Fitting a minibinder to kinesin light chain

A tyrosine stands near the very start of the target chain, at one end of a helical surface rich in asparagines. The target is kinesin light chain from Rotaria sordida, possibly a single domain of it, and the binder is a 76-residue miniprotein that lays its second and third helices against that surface. All structures, gains and losses described here are computational estimates, not measurements.

Target sequence: MGEYSKALSSLERSLEIRKIALPPNHSSLALSYNNIGSVYYNMGEYSKALLSYERTLEIQKLALTPNHPDLATSYNNIGVVYDNMSEYSKALSSYERSLEIRKIALSRNHPDFAQSYNNIGLAYYNMGEYSKALLSYERSLEIRKIALSPNHPDLATSYNNIGAVYDKMSK

Starting binder: SERRRRRRERARIRRMMERGGPSDREEILRRLLELIADNDDGPDDDDDDEEDEELLRDFNYYNSNYIAQEQRERER

Modelled complex:
């Protein structure tokens, strides 16, 4: 409880020092905003998390190449916040932008693809698009079966998500 | 030493994240927040601060693997 406030205070102090000491598009500023966003997200302060993650993305767009994996991570983080705000169409758009970058930057069976497809599936599920959710969840599972040990908890998550879709489709 | 203690705690947190699973998520977050909150505010500790912040960034990636499960549990 108080650990959020103390951690946030520490991160904000670091950000203010970095704003004075560094150029405005320095990658350390992006790290600061990203981690402030992460604390707000875990506190349930989704509007503040979104603002911080958008600042992260702004800095990264100026500092990094267009297909840098860190951009994909930032788009995914923004999508996560939109999901928690019940803004499912915006979540889907953010996740698909993340996936586009990962398709260029990573191999087809990279575990990050499984994260992208899982989150796209969640957005479709929440929108009531169950056939599209199923396809996305199945792609995530396929990648996880290749990339992970047979007892990895992420496999259980994939099977649970697929089961939830079938439950919705059977009604 | 304090640096050695912090280095060992960071390594523990990384191992917990590598094992995966949602059951450790809240304990990992608690340990990270304590690590960040307990940072010495002196100017000579910048390297430790950056490593703690990179670890929190890595936690965000780990945590996002469990969003679907958390979302459905809230809707119940």
């Amino acid at each position: 409880m108080g650990e959020y406030s103390k951690a946030l205070s520490s991160l904000e102090r670091s950000l203010e020092i970095r704003k004075i000491a560094l150029p405005p598009n320095h990658s350390s500023l992006a790290l600061s905003y990203n981690n402030i966003g992460s604390v707000y997200y875990n506190m349930g302060e989704y509007s503040k998390a979104l603002l911080s993650y958008e600042r992260t993305l702004e800095i990264q767009k100026l500092a990094l190449t267009p297909n840098h994996p860190d951009l994909a991570t930032s788009y995914n983080n923004i999508g996560v916040v939109y999901d928690n705000m019940s803004e499912y169409s915006k979540a889907l758009s953010s996740y698909e932008r993340s996936l586009e970058i990962r398709k260029i930057a990573l191999s087809r069976n990279h575990p990050d693809f499984a994260q992208s497809y899982n989150n796209i599936g969640l957005a479709y599920y929440n929108m009531g698009e169950y056939s599209k959710a199923l396809l996305s969840y199945e792609r995530s599972l396929e990648i996880r079966k290749i990339a992970l040990s047979p007892n990895h908890p992420d496999l259980a998550t994939s099977y649970n998500n697929i089961g939830a879709v079938y439950d919705k489709m059977s009604k | 030493s304090e640096r050695r203690r912090r280095r060992r705690e960071r390594a523990r947190i990384r191992r917990m994240m590598e094992r995966g699973g949602p059951s450790d998520r809240e304990e990992i977050l608690r340990r990270l927040l304590e690590l960040i909150a307990d940072n010495d505010d002196g100017p000579d500790d910048d390297d430790d601060d950056e490593e703690d912040e990179e670890l929190l960034r890595d936690f965000n990636y780990y945590n996002s693997n469990y969003i679907a499960q958390e979302q459905r549990e809230r809707e119940r």

Each candidate is made from the incumbent, the best design so far, and is compared with it. Substitutions are always in the binder.

The first candidate is R30→W + L56→F. R30, in helix 2, only grazes target E3, while L56, in helix 3, rests against target N35. Predicted binding is weaker, and no reliable bound arrangement emerges. Both substitutions introduce bulky rings that may be hard to accommodate, but their effects cannot be separated.

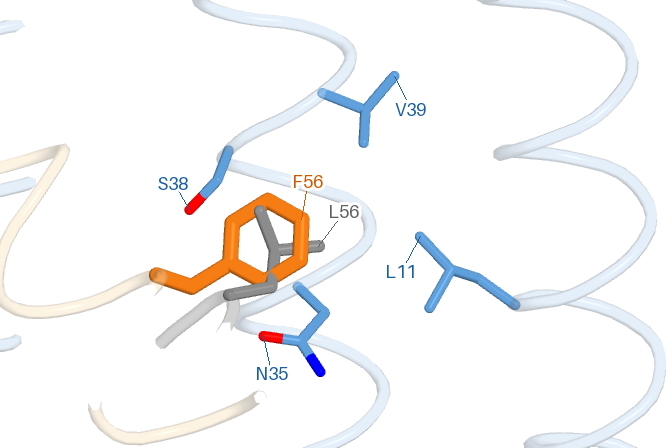
L56→F beside target L11, N35, S38 and V39, with the old side chain gray, the new one orange and the target's residues blue. The close-ups each come from a single predicted structure, whose polar contacts are dashed; some don't hold up in repeat predictions, and the text doesn't count them.

Y61→K replaces a helix 3 tyrosine that hydrogen-bonds to target D112 and lies against both D112 and Q115. The candidate is predicted to bind more weakly, and its placement is uncertain. Lysine could in principle pair with the aspartate, but a flexible charged chain is probably a poor substitute for a flat ring bearing a hydroxyl.

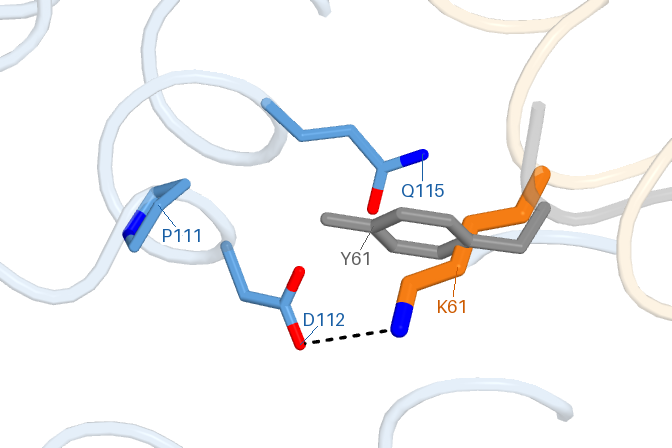
Y61→K with target P111, D112 and Q115.

In D40→E + I67→A, the loop aspartate has no lasting contact with the target, and the helix 3 isoleucine leans on target V80. The modelled interface improves, and this candidate becomes the incumbent. E40 still makes no lasting contact, A67 just brushes target Y41, and binder R25 gains a hydrogen bond to target N42. A smaller residue at 67 may let the helix settle differently, though the contacts do not show which substitution is responsible.

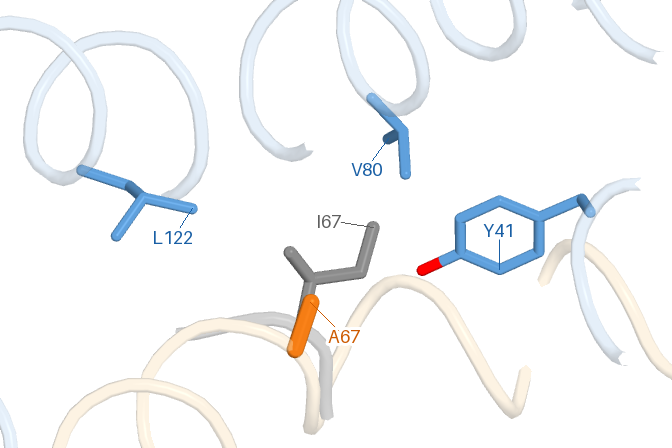
I67→A with target Y41, V80 and L122.

N60→T alters a helix 3 asparagine that hydrogen-bonds to target S38. The result is a predicted loss, with no dependable model of the complex. Threonine is shorter and branches close to the backbone, so it may fit poorly among these neighbours.

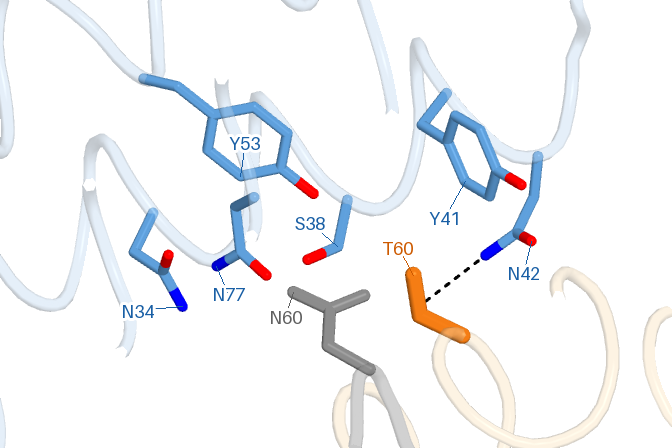
N60→T among target N34, S38, Y41, N42, Y53 and N77.

L29→F + N65→A changes both contacting helices. L29 sits against target Y4 and N42, and N65 hydrogen-bonds to target R144 and D154. The modelled interface deteriorates, leaving the binder's position in doubt. Alanine cannot make the amide's hydrogen bonds, which is a plausible cost, but this pair alone cannot assign the blame.

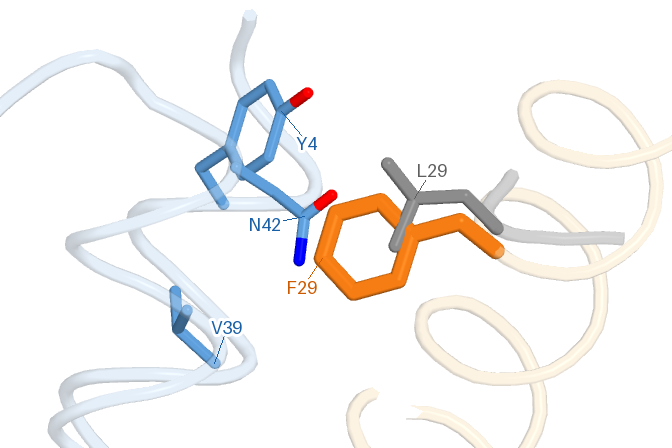
L29→F with target Y4, V39 and N42.

A37→V + N60→T combines the threonine with a change in helix 2, where A37 touches target K6. As before, N60 hydrogen-bonds to target S38. Predicted binding is weaker, and the binder finds no convincing placement. Since T60 alone is also unfavourable in this incumbent, the result shows only that valine does not rescue it.

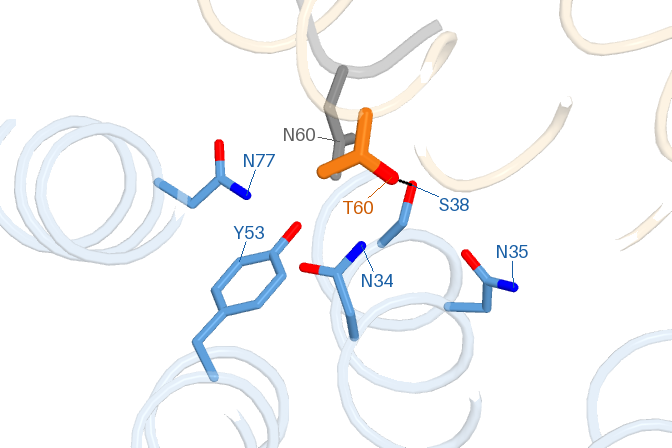
N60→T with target N34, N35, S38, Y53 and N77.

The next candidate is R19→I + Y66→F. R19, in helix 1, scarcely reaches target P153, while Y66, in helix 3, hydrogen-bonds to target D154. A large predicted loss follows, with no trustworthy bound structure. Phenylalanine lacks the hydroxyl that serves the aspartate, a likely cause, although removing the arginine may also contribute.

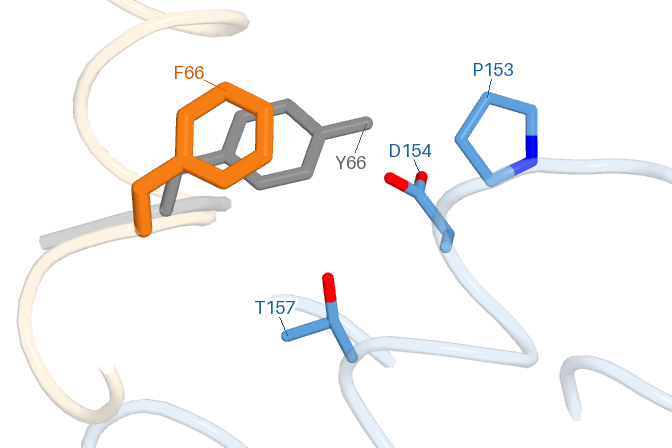
Y66→F with target P153, D154 and T157.

N60→T + N63→Q changes asparagines about one helical turn apart, which hydrogen-bond to target S38 and N42 respectively. The candidate is predicted to bind much more tightly and becomes the incumbent. T60 keeps the bond to S38 and also nestles against it. Q63 keeps the bond to N42 while lying along target Y41, and binder E50 gains a hydrogen bond to target S28.

Adding Q63 thus turns the unfavourable T60 design into a favourable one, perhaps because the longer glutamine complements the shorter threonine. Q63 is not tested alone, so whether it needs T60 remains open.

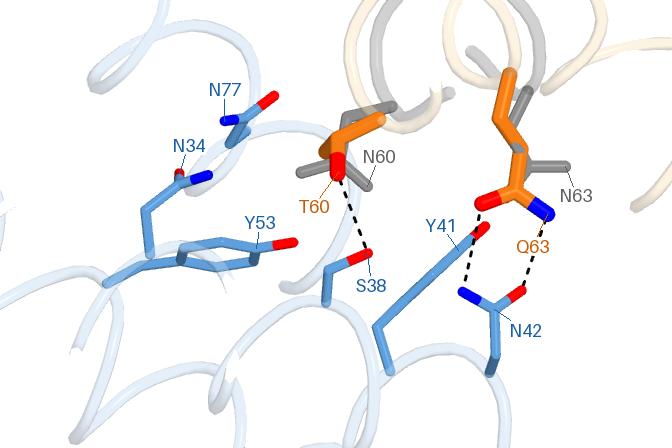
N60→T + N63→Q among target N34, S38, Y41, N42, Y53 and N77.

R57→Y + N65→H acts on helix 3. R57 lies against target L31, with a backbone hydrogen bond to N35, and N65 now hydrogen-bonds to target Q115. Predicted binding is essentially unchanged, so the incumbent stays. Y57 preserves the arginine's contacts and adds target N34, while H65 rests on Q115 and bonds to D154. Binder S64 gains a bond to Q115, but the bonds from E50 to target S28 and from T60 to target S38 disappear. These changes may simply cancel.

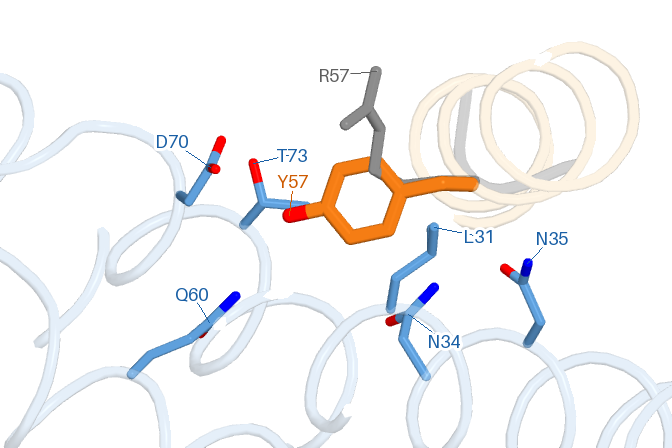
R57→Y with target L31, N34, N35, Q60, D70 and T73.

E50→Q + E54→Q neutralises two helix 3 glutamates. E50 hydrogen-bonds to target S28 and touches L31, which E54 only skims. The modelled interface deteriorates. Q50 retains the bond but leaves L31, and Q54 remains marginal. Although binder R57 gains a salt bridge to target D70, E53 loses its bond to target S14, and T60 no longer sits snugly on target S38. Removing negative charge near target R18 may unsettle this end of the helix.

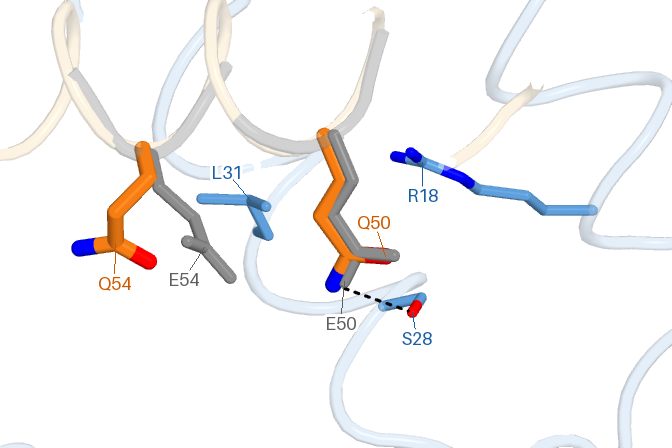
E50→Q + E54→Q with target R18, S28 and L31.

L33→A shortens a helix 2 leucine that fits against target E3, Y4 and A7. Predicted binding is far weaker, and the complex can no longer be modelled with confidence. A methyl group probably cannot fill the space the leucine occupies, suggesting that this nonpolar contact anchors the helix.

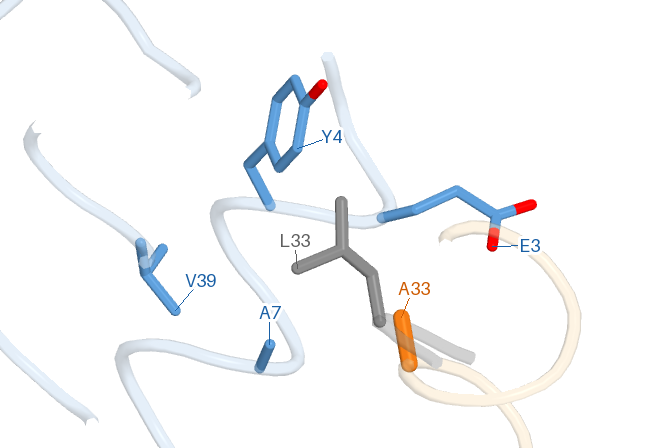
L33→A with target E3, Y4, A7 and V39.

R57→A trims the arginine that lies on target L31 and makes a backbone hydrogen bond to N35. The candidate is predicted to bind much more weakly, with no secure placement. Given that tyrosine is tolerated here alongside H65, the likely requirement is enough side chain to cover L31, more than a positive charge.

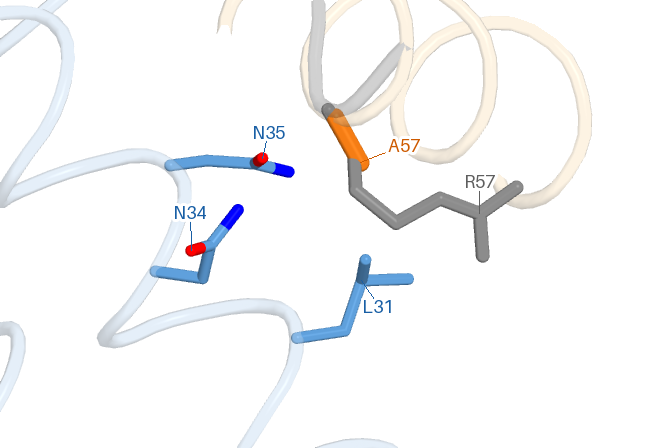
R57→A with target L31, N34 and N35.

L29→W enlarges the helix 2 residue that meets target Y4 and N42. This gives a predicted gain and a new incumbent. W29 keeps both contacts, extends to target V39 and hydrogen-bonds to Y4. Elsewhere, binder Y66 settles against target D154, while E50 loses its bond to target S28. The broad indole ring probably covers this partly nonpolar patch better than leucine does.

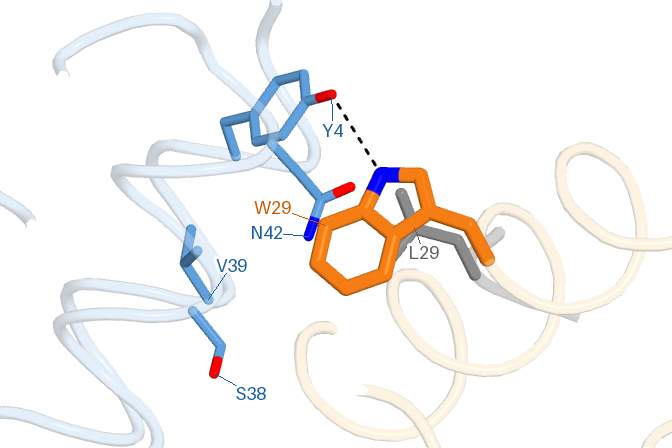
L29→W with target Y4, S38, V39 and N42.

In R57→K + Q69→N, the arginine again starts with its L31 contact and backbone bond to N35, while Q69 lightly touches target T157, N160 and N161. Predicted binding is weaker. K57 still meets L31 but lacks the bond to N35, and N69 is as peripheral as the glutamine. Binder Q63 loses its bond to target N42, despite new contacts from A37 to target E3 and from Q71 to target L122. Slender lysine may position the helix less well than arginine or tyrosine, though N69 could share the cost.

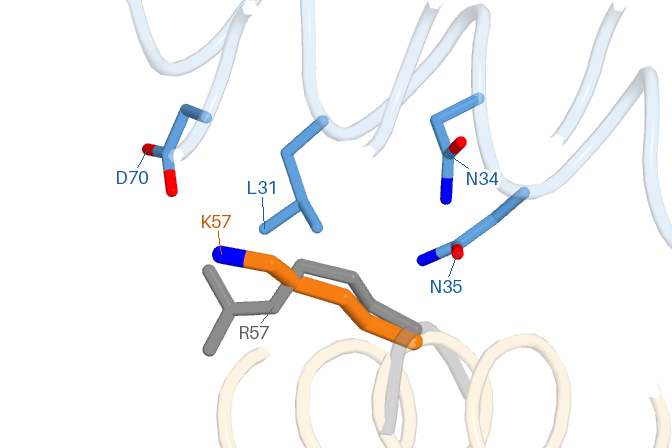
R57→K with target L31, N34, N35 and D70.

W29→F + N65→A replaces the tryptophan that contacts target Y4, V39 and N42, together with the asparagine that bonds to target Q115. The modelled interface deteriorates sharply. F29 keeps contact with Y4 and N42 but loses V39 and the hydrogen bond, and A65 hardly reaches Q115. Binder Y61 also loses its packing against Q115, and the bonds from S64 to target N119 and from the G21 backbone to target D154 vanish. A wider polar network appears to loosen.

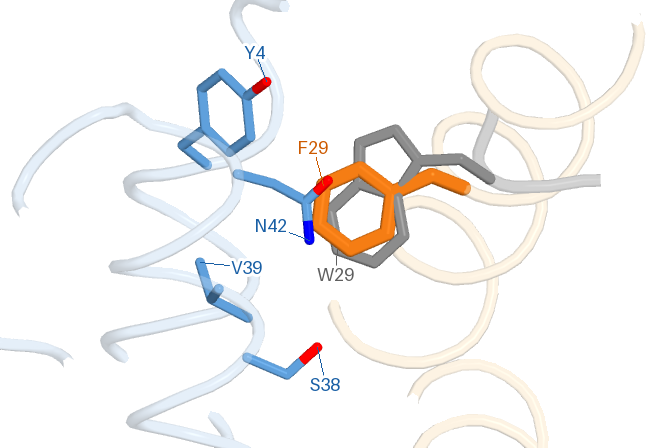
W29→F, paired here with N65→A, beside target Y4, S38, V39 and N42.

W29→F alone removes the same indole from target Y4, V39 and N42. Predicted binding stays about level, and the incumbent is retained. F29 again touches Y4 and N42 without the hydrogen bond or the V39 contact, so an aromatic ring seems to supply most of the benefit. The comparison also points to N65→A as the source of the preceding predicted loss, and makes it the likelier cause in the earlier pairing with L29→F.

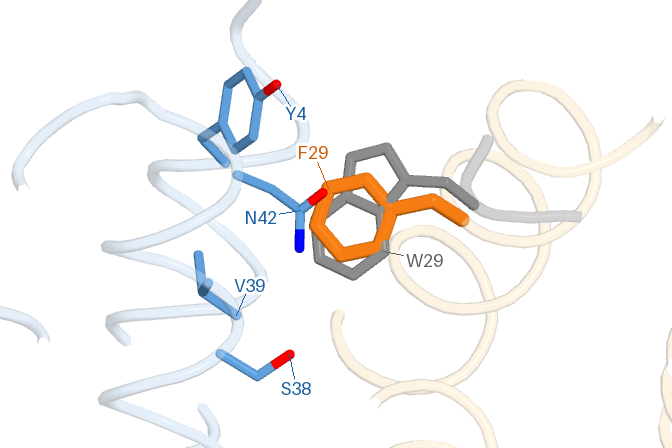
W29→F on its own, beside target Y4, S38, V39 and N42.

A68→P + E73→M falls late in helix 3, where A68 rests on target L122 and E73 has no persistent target contact. The candidate is predicted to bind far more weakly. The binder shifts, P68 loses steady contact, and M73 merely grazes target N126. Binder S64 switches its bond from target N119 to Q115, N65 touches Q115 without bonding, and G21 loses its bond to target D154. Proline lacks a backbone NH and tends to distort helices, making it the likelier cause, although it is not tested separately.

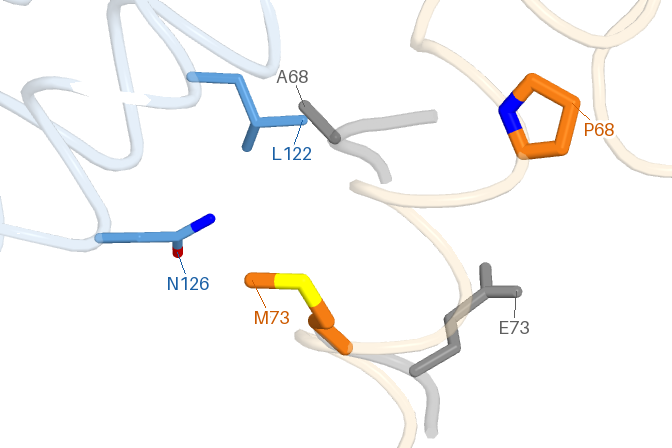
A68→P + E73→M near target L122 and N126, with the old binder laid onto the new pose.

The best design overall carries L29→W + D40→E + N60→T + N63→Q + I67→A. It is predicted to bind much more tightly than the starting binder, and its interface is modelled with confidence.

Final binder: SERRRRRRERARIRRMMERGGPSDREEIWRRLLELIADNEDGPDDDDDDEEDEELLRDFTYYQSNYAAQEQRERER

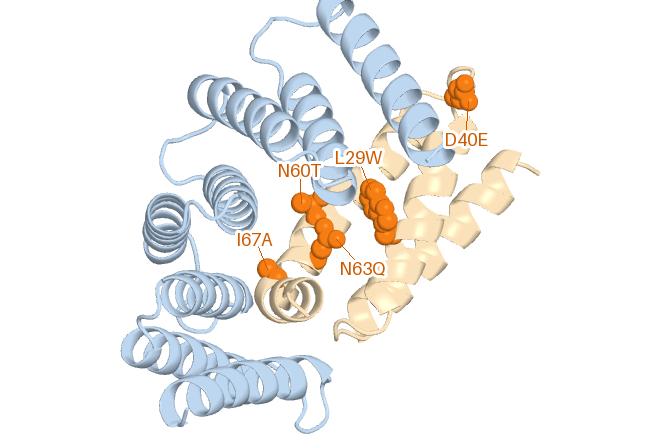
The final complex, with the target pale blue, the binder pale orange and side chains that differ from the start as orange spheres.

For this target, the predictions favour nonpolar coverage from helix 2: an aromatic ring at binder position 29 against target Y4, and leucine at 33 beside Y4 and A7. On helix 3, they favour a substantial side chain at 57 over target L31, either arginine or possibly tyrosine. The nearby glutamates at 50 and 54 are best kept, and E53, never varied, forms a salt bridge with target R18.

Further along, the preferred side chains offer hydrogen bonds: T60 together with Q63 for target S38, Y41 and N42, tyrosine at 61 for D112, a polar residue at 65 for Q115, and probably tyrosine at 66 for D154. Alanine serves at 67 and 68. The predictions argue against alanine at 33, 57 or 65, lysine at 61, and T60 without Q63. With less certainty, because they appear only in pairs, they also discourage lysine at 57, phenylalanine at 66, proline at 68 and the combination of large rings at 30 and 56.